Designing a nanobody against a four helix bundle protein

The target is a four helix bundle protein from Gemmatimonadota.

Target sequence: MLPPVAPYERLAAWRLSYRLVLGVYDATDDFPKHELYGLTSQARRAAFSVVANIAEGSAKRGGPEFRRYLDVALGSITELEVALLLARDRRYLTVESWTALERLRNHAGAVLWRLYQAISRHGHQKP

Starting nanobody, numbered sequentially rather than by an antibody scheme: EVQLVESGGGLVQPGGSLRLSCVGSGRLFDILYNGWYRQAPGQEPEFLARINFIGKTRYADSVKGRFTISRDLAKSTVYLQMDYLKPEDTAVYYCNAIGLLTDDEAWGQGTQVTVSS

In silico complex, binder last:
């Protein structure tokens, strides 16, 4: 018998985004220390915002409120894209690390977009 | 489920090298970490090395500089290169994979490494 999990843990969008935030923390641990309150902080904040908004939105009553949180999460996915691109161009990330993170970010974004569409189209929360 | 199979263990003289392989199959896309551990008779398991999905590695102090974890994503394989082996390295070596959820944890069967004259 599987242990109980929080409702948002069953959402593909949440699972991918949580893996993404873990990867961003791991990657930014190696950034120069002068970036601690700069790019490191910005990348971590954007990644956390994605996963936190999916979870918080899933706890709200009704599709319109959930959709509002998902919209914020979608914006944060794009903010993270810019942060990772800059990290690559500043050579803070290896090619392998950037490729892995960007592939995951894109996948998480696609799944998040499909979840957003599902809520908007039907007007209710989907599991 | 994720399934892991280790290979590459055996008998080696002190100062020698071995390369262990850990081939994965099944549902691999949720893996956060792959790792190597060892256990000698009568002792507790010891962490050796891990690699996460972005390629970042970590090593136990006892093997840093002598052991190297690496991977070939195309072959779904994780390696442990062990150089300048010592009799103290004699143990059963296990690979594992840790996923996002606790029920995604998988372990190999273990492979014996014996360092002896």

All structures and effects on binding here are computed predictions, not measurements.

Trial 1. Problem: Binder I54 in CDR2 lies against target D26, A27, S97, A100 and L101, with a backbone hydrogen bond to S97. Determine whether predicted binding rises after I54R. Solution: No, it falls, and the starting design stays. The variant cannot be placed reliably on the target. A long, charged arginine probably fits poorly in this partly nonpolar patch.

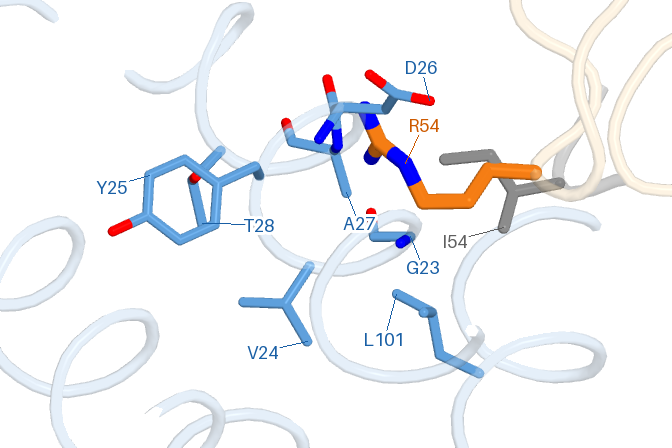
I54R overlaid on the earlier pose near target D26, A27 and L101, with the old side chain gray, the new one orange and target residues blue. In every panel, a dashed line is a polar contact in that particular model; a bond that most other predictions lack is treated as absent in the text.

Trial 2. Problem: Binder D103 in CDR3 only grazes target L2. Is it correct to say that D103N is predicted to outperform the starting design? Solution: No, it underperforms and is dropped. No dependable pose emerges. The mutation removes a negative charge, but so faint a contact does not explain the loss.

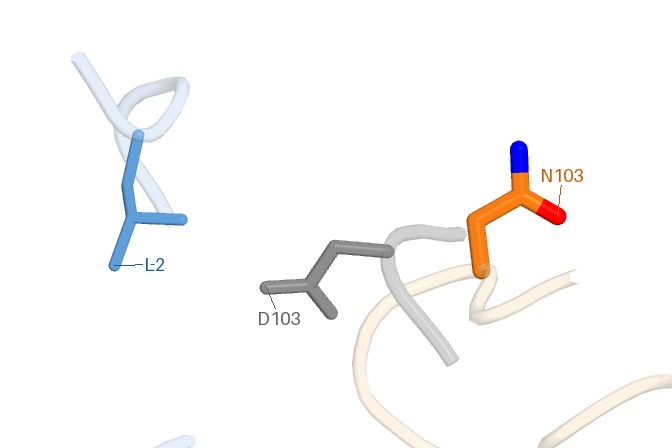
D103N overlaid on the earlier pose beside target L2.

Trial 3. Problem: Binder D30 in CDR1 forms a salt bridge with target R15, and binder L101 in CDR3 rests against the same arginine. Would D30W together with L101E strengthen the modelled grip? Solution: No, the pair weakens it and leaves the pose uncertain. Losing the salt bridge or the leucine's nonpolar contact could be responsible, but this trial cannot separate the two mutations.

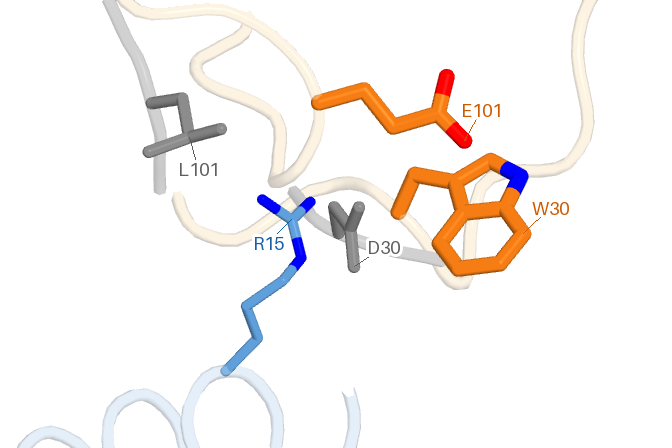
D30W and L101E overlaid on the earlier pose around target R15.

Trial 4. Problem: Binder L101, still resting against target R15, now changes alone. Should L101D be considered a predicted gain-of-binding variant? Solution: No, it loses binding, and its placement is unreliable. An acid beside an arginine may look attractive, but aspartate offers less nonpolar surface than leucine and is costly to remove from water, which may outweigh any attraction.

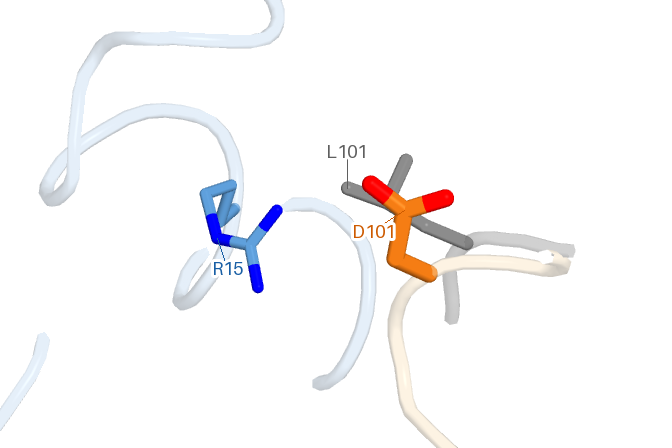
L101D overlaid on the earlier pose next to target R15.

Trial 5. Problem: L101T replaces that same binder leucine, which touches target R15, with a small, uncharged side chain. Determine whether computed binding rises. Solution: No, it stays about flat, so leucine remains. The pose shifts and T101 meets target L16. Binder F53 gains contact with target A100 and L101, and binder I54 with target G23. Meanwhile binder D30 loses its salt bridge to target R15, and binder F29 and I31 lose their backbone hydrogen bonds to target R19. The gains and losses plausibly cancel.

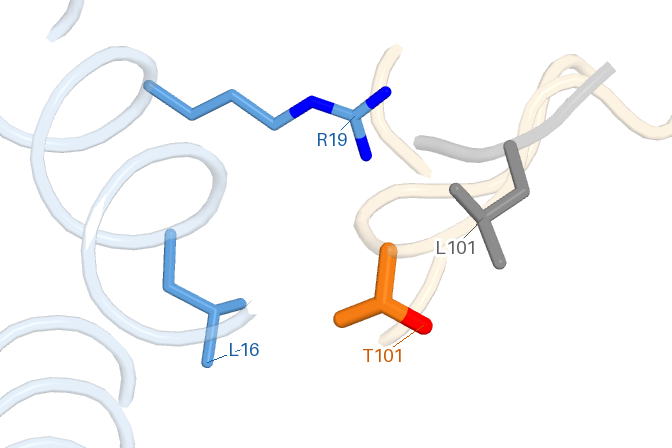
L101T near target L16 and R19, with the old binder overlaid on the new pose.

Trial 6. Problem: D30E lengthens the binder acid that pairs with target R15. Is it correct to expect this variant to outperform the starting design? Solution: No, predicted performance is on par, and the mutation is not kept. In a shifted pose, E30 has no steady partner, binder F29 and I31 lose their bonds to target R19, and binder L32 leaves target L22. New contacts seem to compensate: binder F53 reaches target A100 and L101, and binder L100 makes a backbone hydrogen bond to target R19.

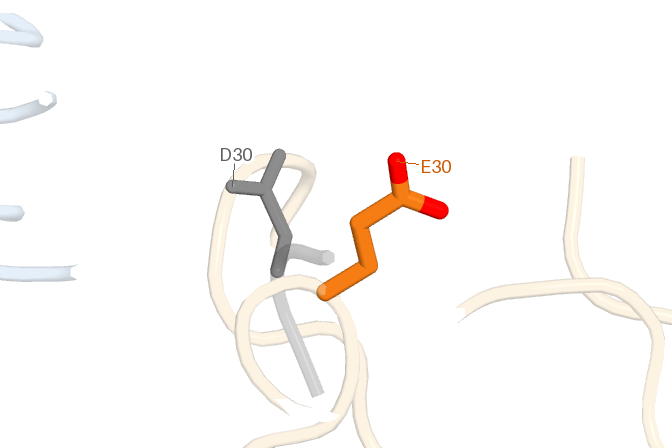
D30E with the old binder overlaid on the new pose and no target residue close enough to draw.

Trial 7. Problem: Binder F53 in CDR2 presses against target R19, G23 and L104, while binder D103 just brushes target L2. Would F53A with D103E strengthen the predicted grip? Solution: No, it weakens greatly, and no trustworthy pose is found. Removing the ring probably leaves a gap over the target's glycine, although D103E may share the blame.

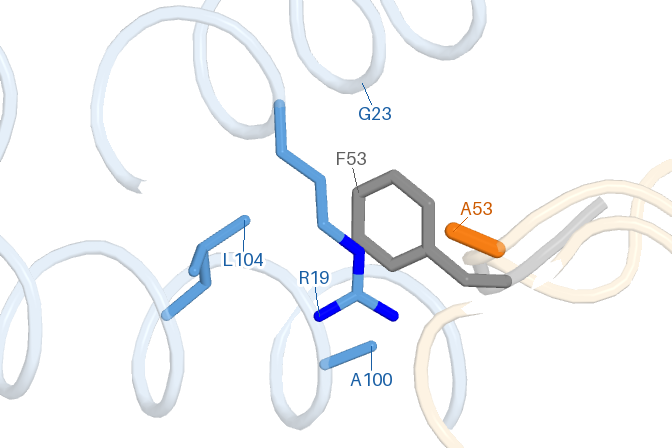
F53A overlaid on the earlier pose among target R19, G23, A100 and L104.

Trial 8. Problem: F53I alone swaps the binder ring that covers target R19, G23 and L104 for a branched hydrophobic side chain. Should it be considered a predicted gain-of-binding variant? Solution: No, it loses binding, and the starting design stands. Its contacts cannot be assigned with confidence. Being hydrophobic is apparently not enough here, perhaps because a broad ring suits the flat spot that glycine leaves on a helix.

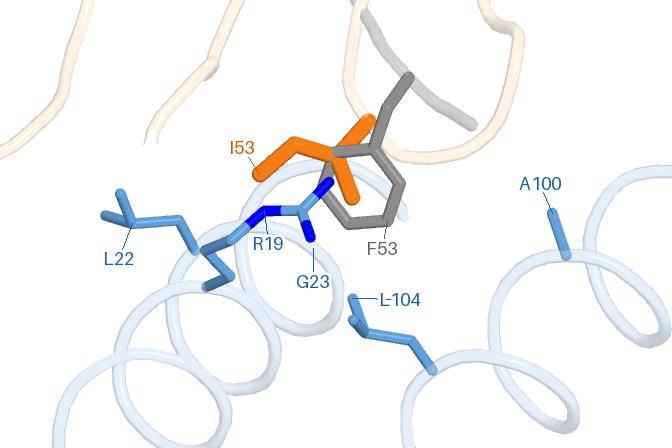
F53I among target R19, L22, G23, A100 and L104.

Trial 9. Problem: Binder L32 in CDR1 touches target L22. Determine whether predicted binding rises after L32F. Solution: Yes, it rises, and this becomes the best design so far. F32 spans target R19 and L22, and the pose shifts. Binder D30 trades target R15 for R103 as its salt bridge partner, binder F53 gains target A100 and L101, and binder F29 and I31 give up their backbone bonds to target R19. The wider nonpolar contact probably outweighs those losses.

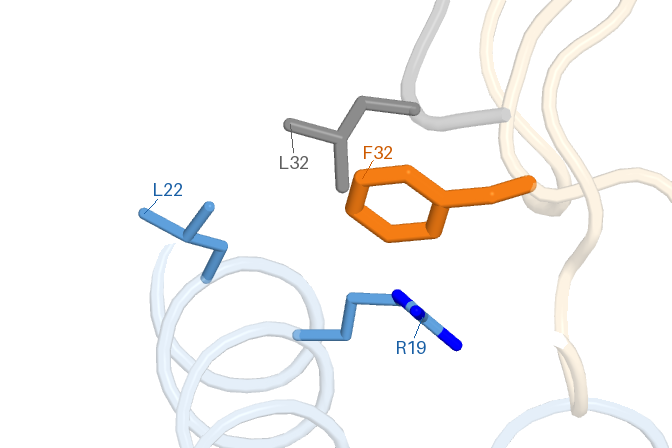
L32F beside target R19 and L22.

Trial 10. Problem: With L32F in place, binder L101 now lies against target L104 and H107. Is it correct to say that L101F is predicted to outperform the best design so far? Solution: Yes, it does, and it is carried forward. F101 keeps both contacts and adds target R103. The larger ring likely covers more of this helix, including the nonpolar stem of the arginine.

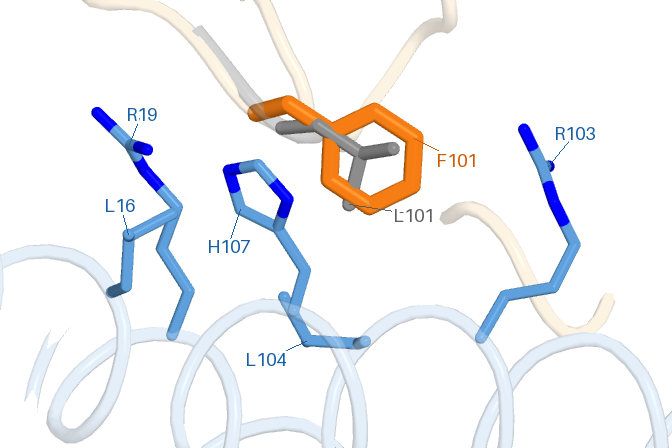
L101F among target L16, R19, R103, L104 and H107.

Trial 11. Problem: Binder F101 covers target R103, L104 and H107. Would F101H strengthen the modelled grip? Solution: No, it weakens sharply, so phenylalanine stays. H101 still touches target L104 and H107 and even hydrogen bonds to H107, but it loses R103. Binder G99 also gains a backbone hydrogen bond to target R19. The added bonds apparently cannot make up for a smaller, more polar ring.

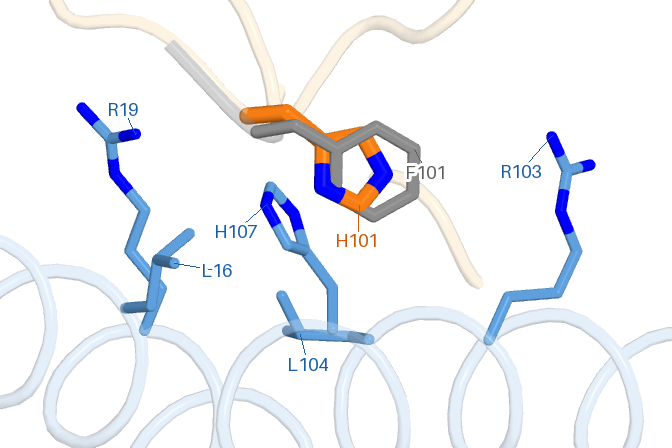
F101H among target L16, R19, R103, L104 and H107.

Trial 12. Problem: In the current pose, binder D103 sits against target R15 and forms salt bridges with both R15 and R19. Should D103Y be considered a predicted gain-of-binding variant? Solution: No, it loses binding. Y103 lies along both arginines and hydrogen bonds to the backbone of target R15, while binder G99 gains a backbone bond to target R19. The salt bridges are gone, however, which suggests that this positive patch favors charge over bulk.

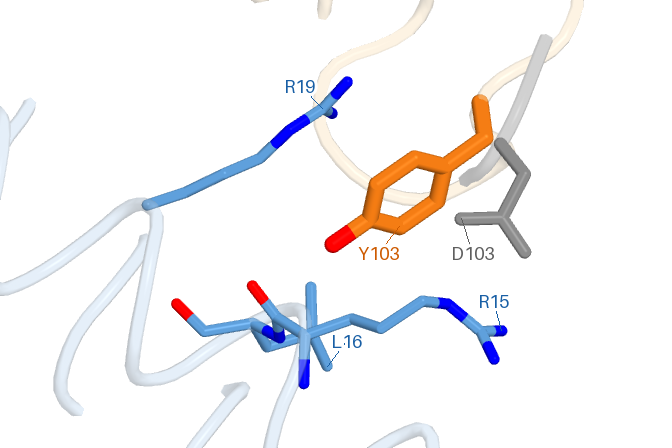
D103Y beside target R15, L16 and R19.

Trial 13. Problem: Binder T102 in CDR3 makes a backbone hydrogen bond to target R19. Determine whether computed binding rises after T102Q. Solution: No, it falls. Q102 only skims that arginine, and the bond is lost. A side chain can matter even when the backbone makes the contact: branched threonine may hold the loop in a shape that flexible glutamine does not.

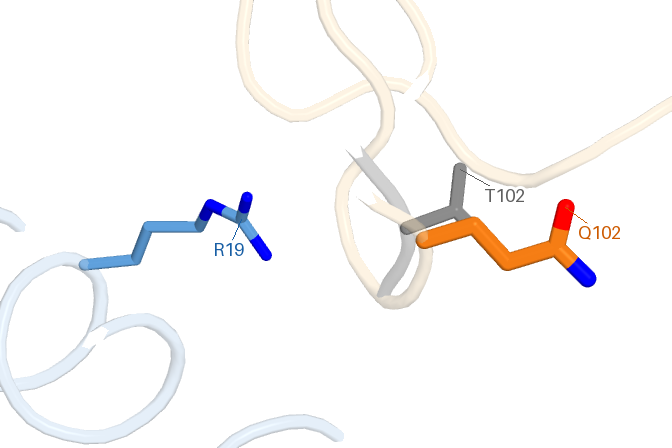
T102Q next to target R19.

Trial 14. Problem: Binder D30 forms a salt bridge with target R103, and binder N52 in CDR2 hydrogen bonds to target D26. Is it correct to expect D30E with N52R to outperform the best design so far? Solution: Yes, predicted binding improves, and both mutations are kept. E30 retains its salt bridge, R52 forms one with target D26, and binder I54 gains contact with target G23. The new charge pair is a plausible cause, but neither mutation is tested alone in this pose, so the credit cannot be divided.

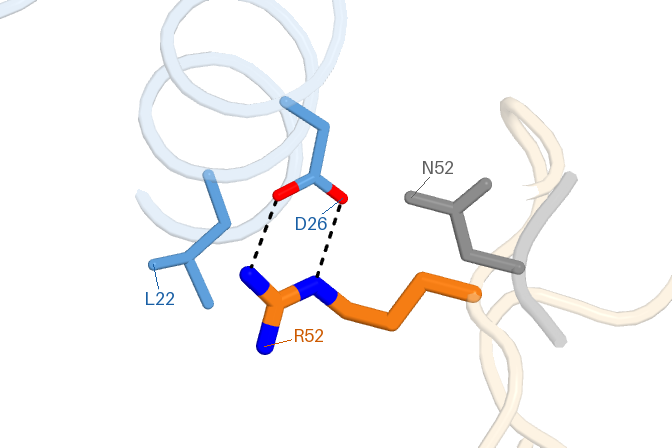
N52R beside target L22 and D26.

Trial 15. Problem: In CDR3, binder G99 makes only glancing contact with target R19, and binder T102 has a backbone hydrogen bond to it. Would G99E with T102R strengthen the predicted grip? Solution: No, it becomes much weaker, with no reliable pose. Glycine may supply room or flexibility that the loop needs, and replacing the threonine may again disturb its shape. Either mutation, or both, could be responsible.

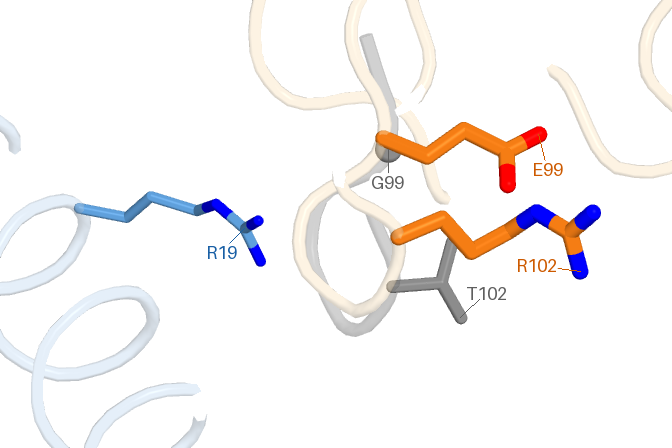
G99E and T102R overlaid on the earlier pose near target R19.

Trial 16. Problem: Binder R52 forms a salt bridge with target D26. Should R52L be considered a predicted gain-of-binding variant? Solution: No, it loses a great deal of binding, and arginine stays. L52 touches target D26 but cannot pair with its charge, and binder I54 loses target G23 and S97. Binder R58 forms its own salt bridge to that aspartate without rescuing the design. The target acid seems to need a polar, preferably positive, partner at binder position 52.

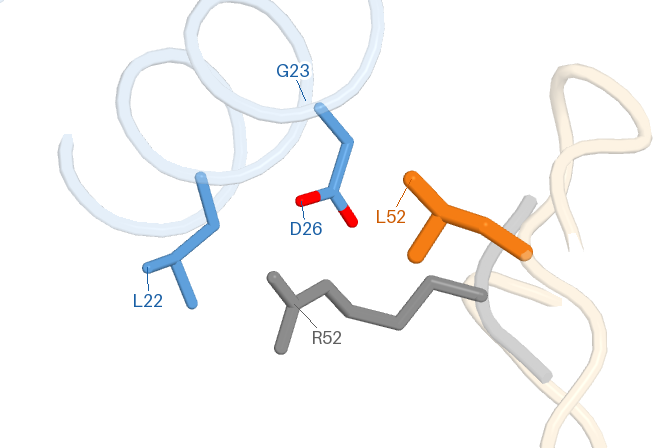
R52L beside target L22, G23 and D26.

Trial 17. Problem: Binder I54 nestles among target G23, D26, A27, S97 and L101. Determine whether predicted binding rises after I54V. Solution: No, it stays roughly flat, and isoleucine is retained. V54 keeps target D26, A27 and L101 but no longer reaches G23 or S97. Taken with I54R, this suggests that a compact nonpolar side chain matters more than its exact reach.

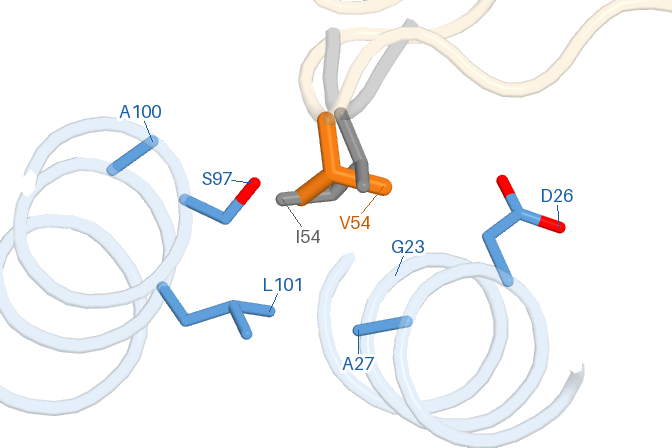
I54V among target G23, D26, A27, S97, A100 and L101.

Trial 18. Problem: Binder F29 in CDR1 has no lasting contact with the target. Is it correct to say that F29E is predicted to outperform the best design so far? Solution: No, performance is on par, and the mutation is not kept. E29 makes a backbone hydrogen bond to target R103, while binder I54 loses target G23 and S97. These changes may offset each other, or may simply matter little.

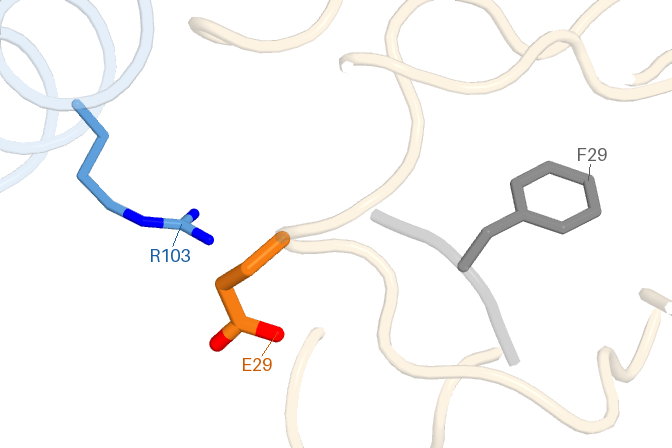
F29E near target R103, with the old binder overlaid on the new pose.

The overall best design comes from trial 14. It carries D30E, L32F, N52R and L101F, has a confidently modelled interface, and is predicted to bind far better than the starting nanobody.

Final sequence: EVQLVESGGGLVQPGGSLRLSCVGSGRLFEIFYNGWYRQAPGQEPEFLARIRFIGKTRYADSVKGRFTISRDLAKSTVYLQMDYLKPEDTAVYYCNAIGLFTDDEAWGQGTQVTVSS

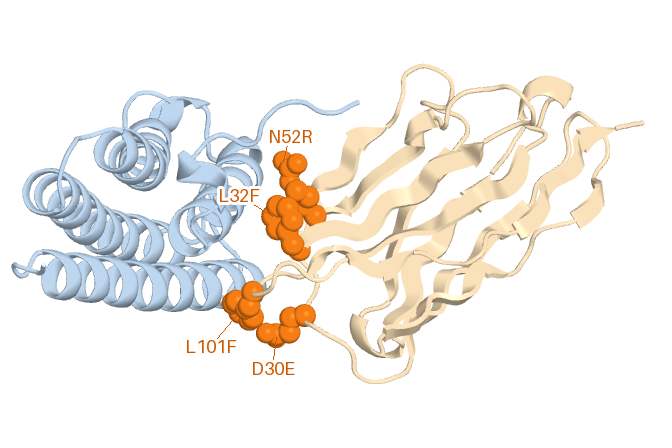
The whole final complex, with the target pale blue, the binder pale orange and the side chains that differ from the start shown as orange spheres.

Against this target, the predictions favor a nonpolar center built on aromatic rings. Binder F32 covers target R19 and L22, binder F53 covers target G23, A100, L101 and L104, and binder F101 covers target R103, L104 and H107. Beside them, binder position 54 suits a compact hydrophobic residue, isoleucine or valine, against target A27 and L101.

Around that center, the predictions favor matched charges, especially arginine at binder position 52 for target D26 and aspartate at binder position 103 for target R15 and R19. Binder E30 also pairs with target R103, and binder K56, which no trial changes, with target D29 and D30. Binder L100 and T102 make backbone hydrogen bonds to target R19, so the shape of CDR3 appears worth preserving.

The predictions argue against shrinking the ring at binder position 53, placing arginine at 54 or aspartate or histidine at 101, removing the charge at 52 or 103, and replacing T102 with a long side chain. They also caution against trading nonpolar coverage or a salt bridge for extra hydrogen bonds.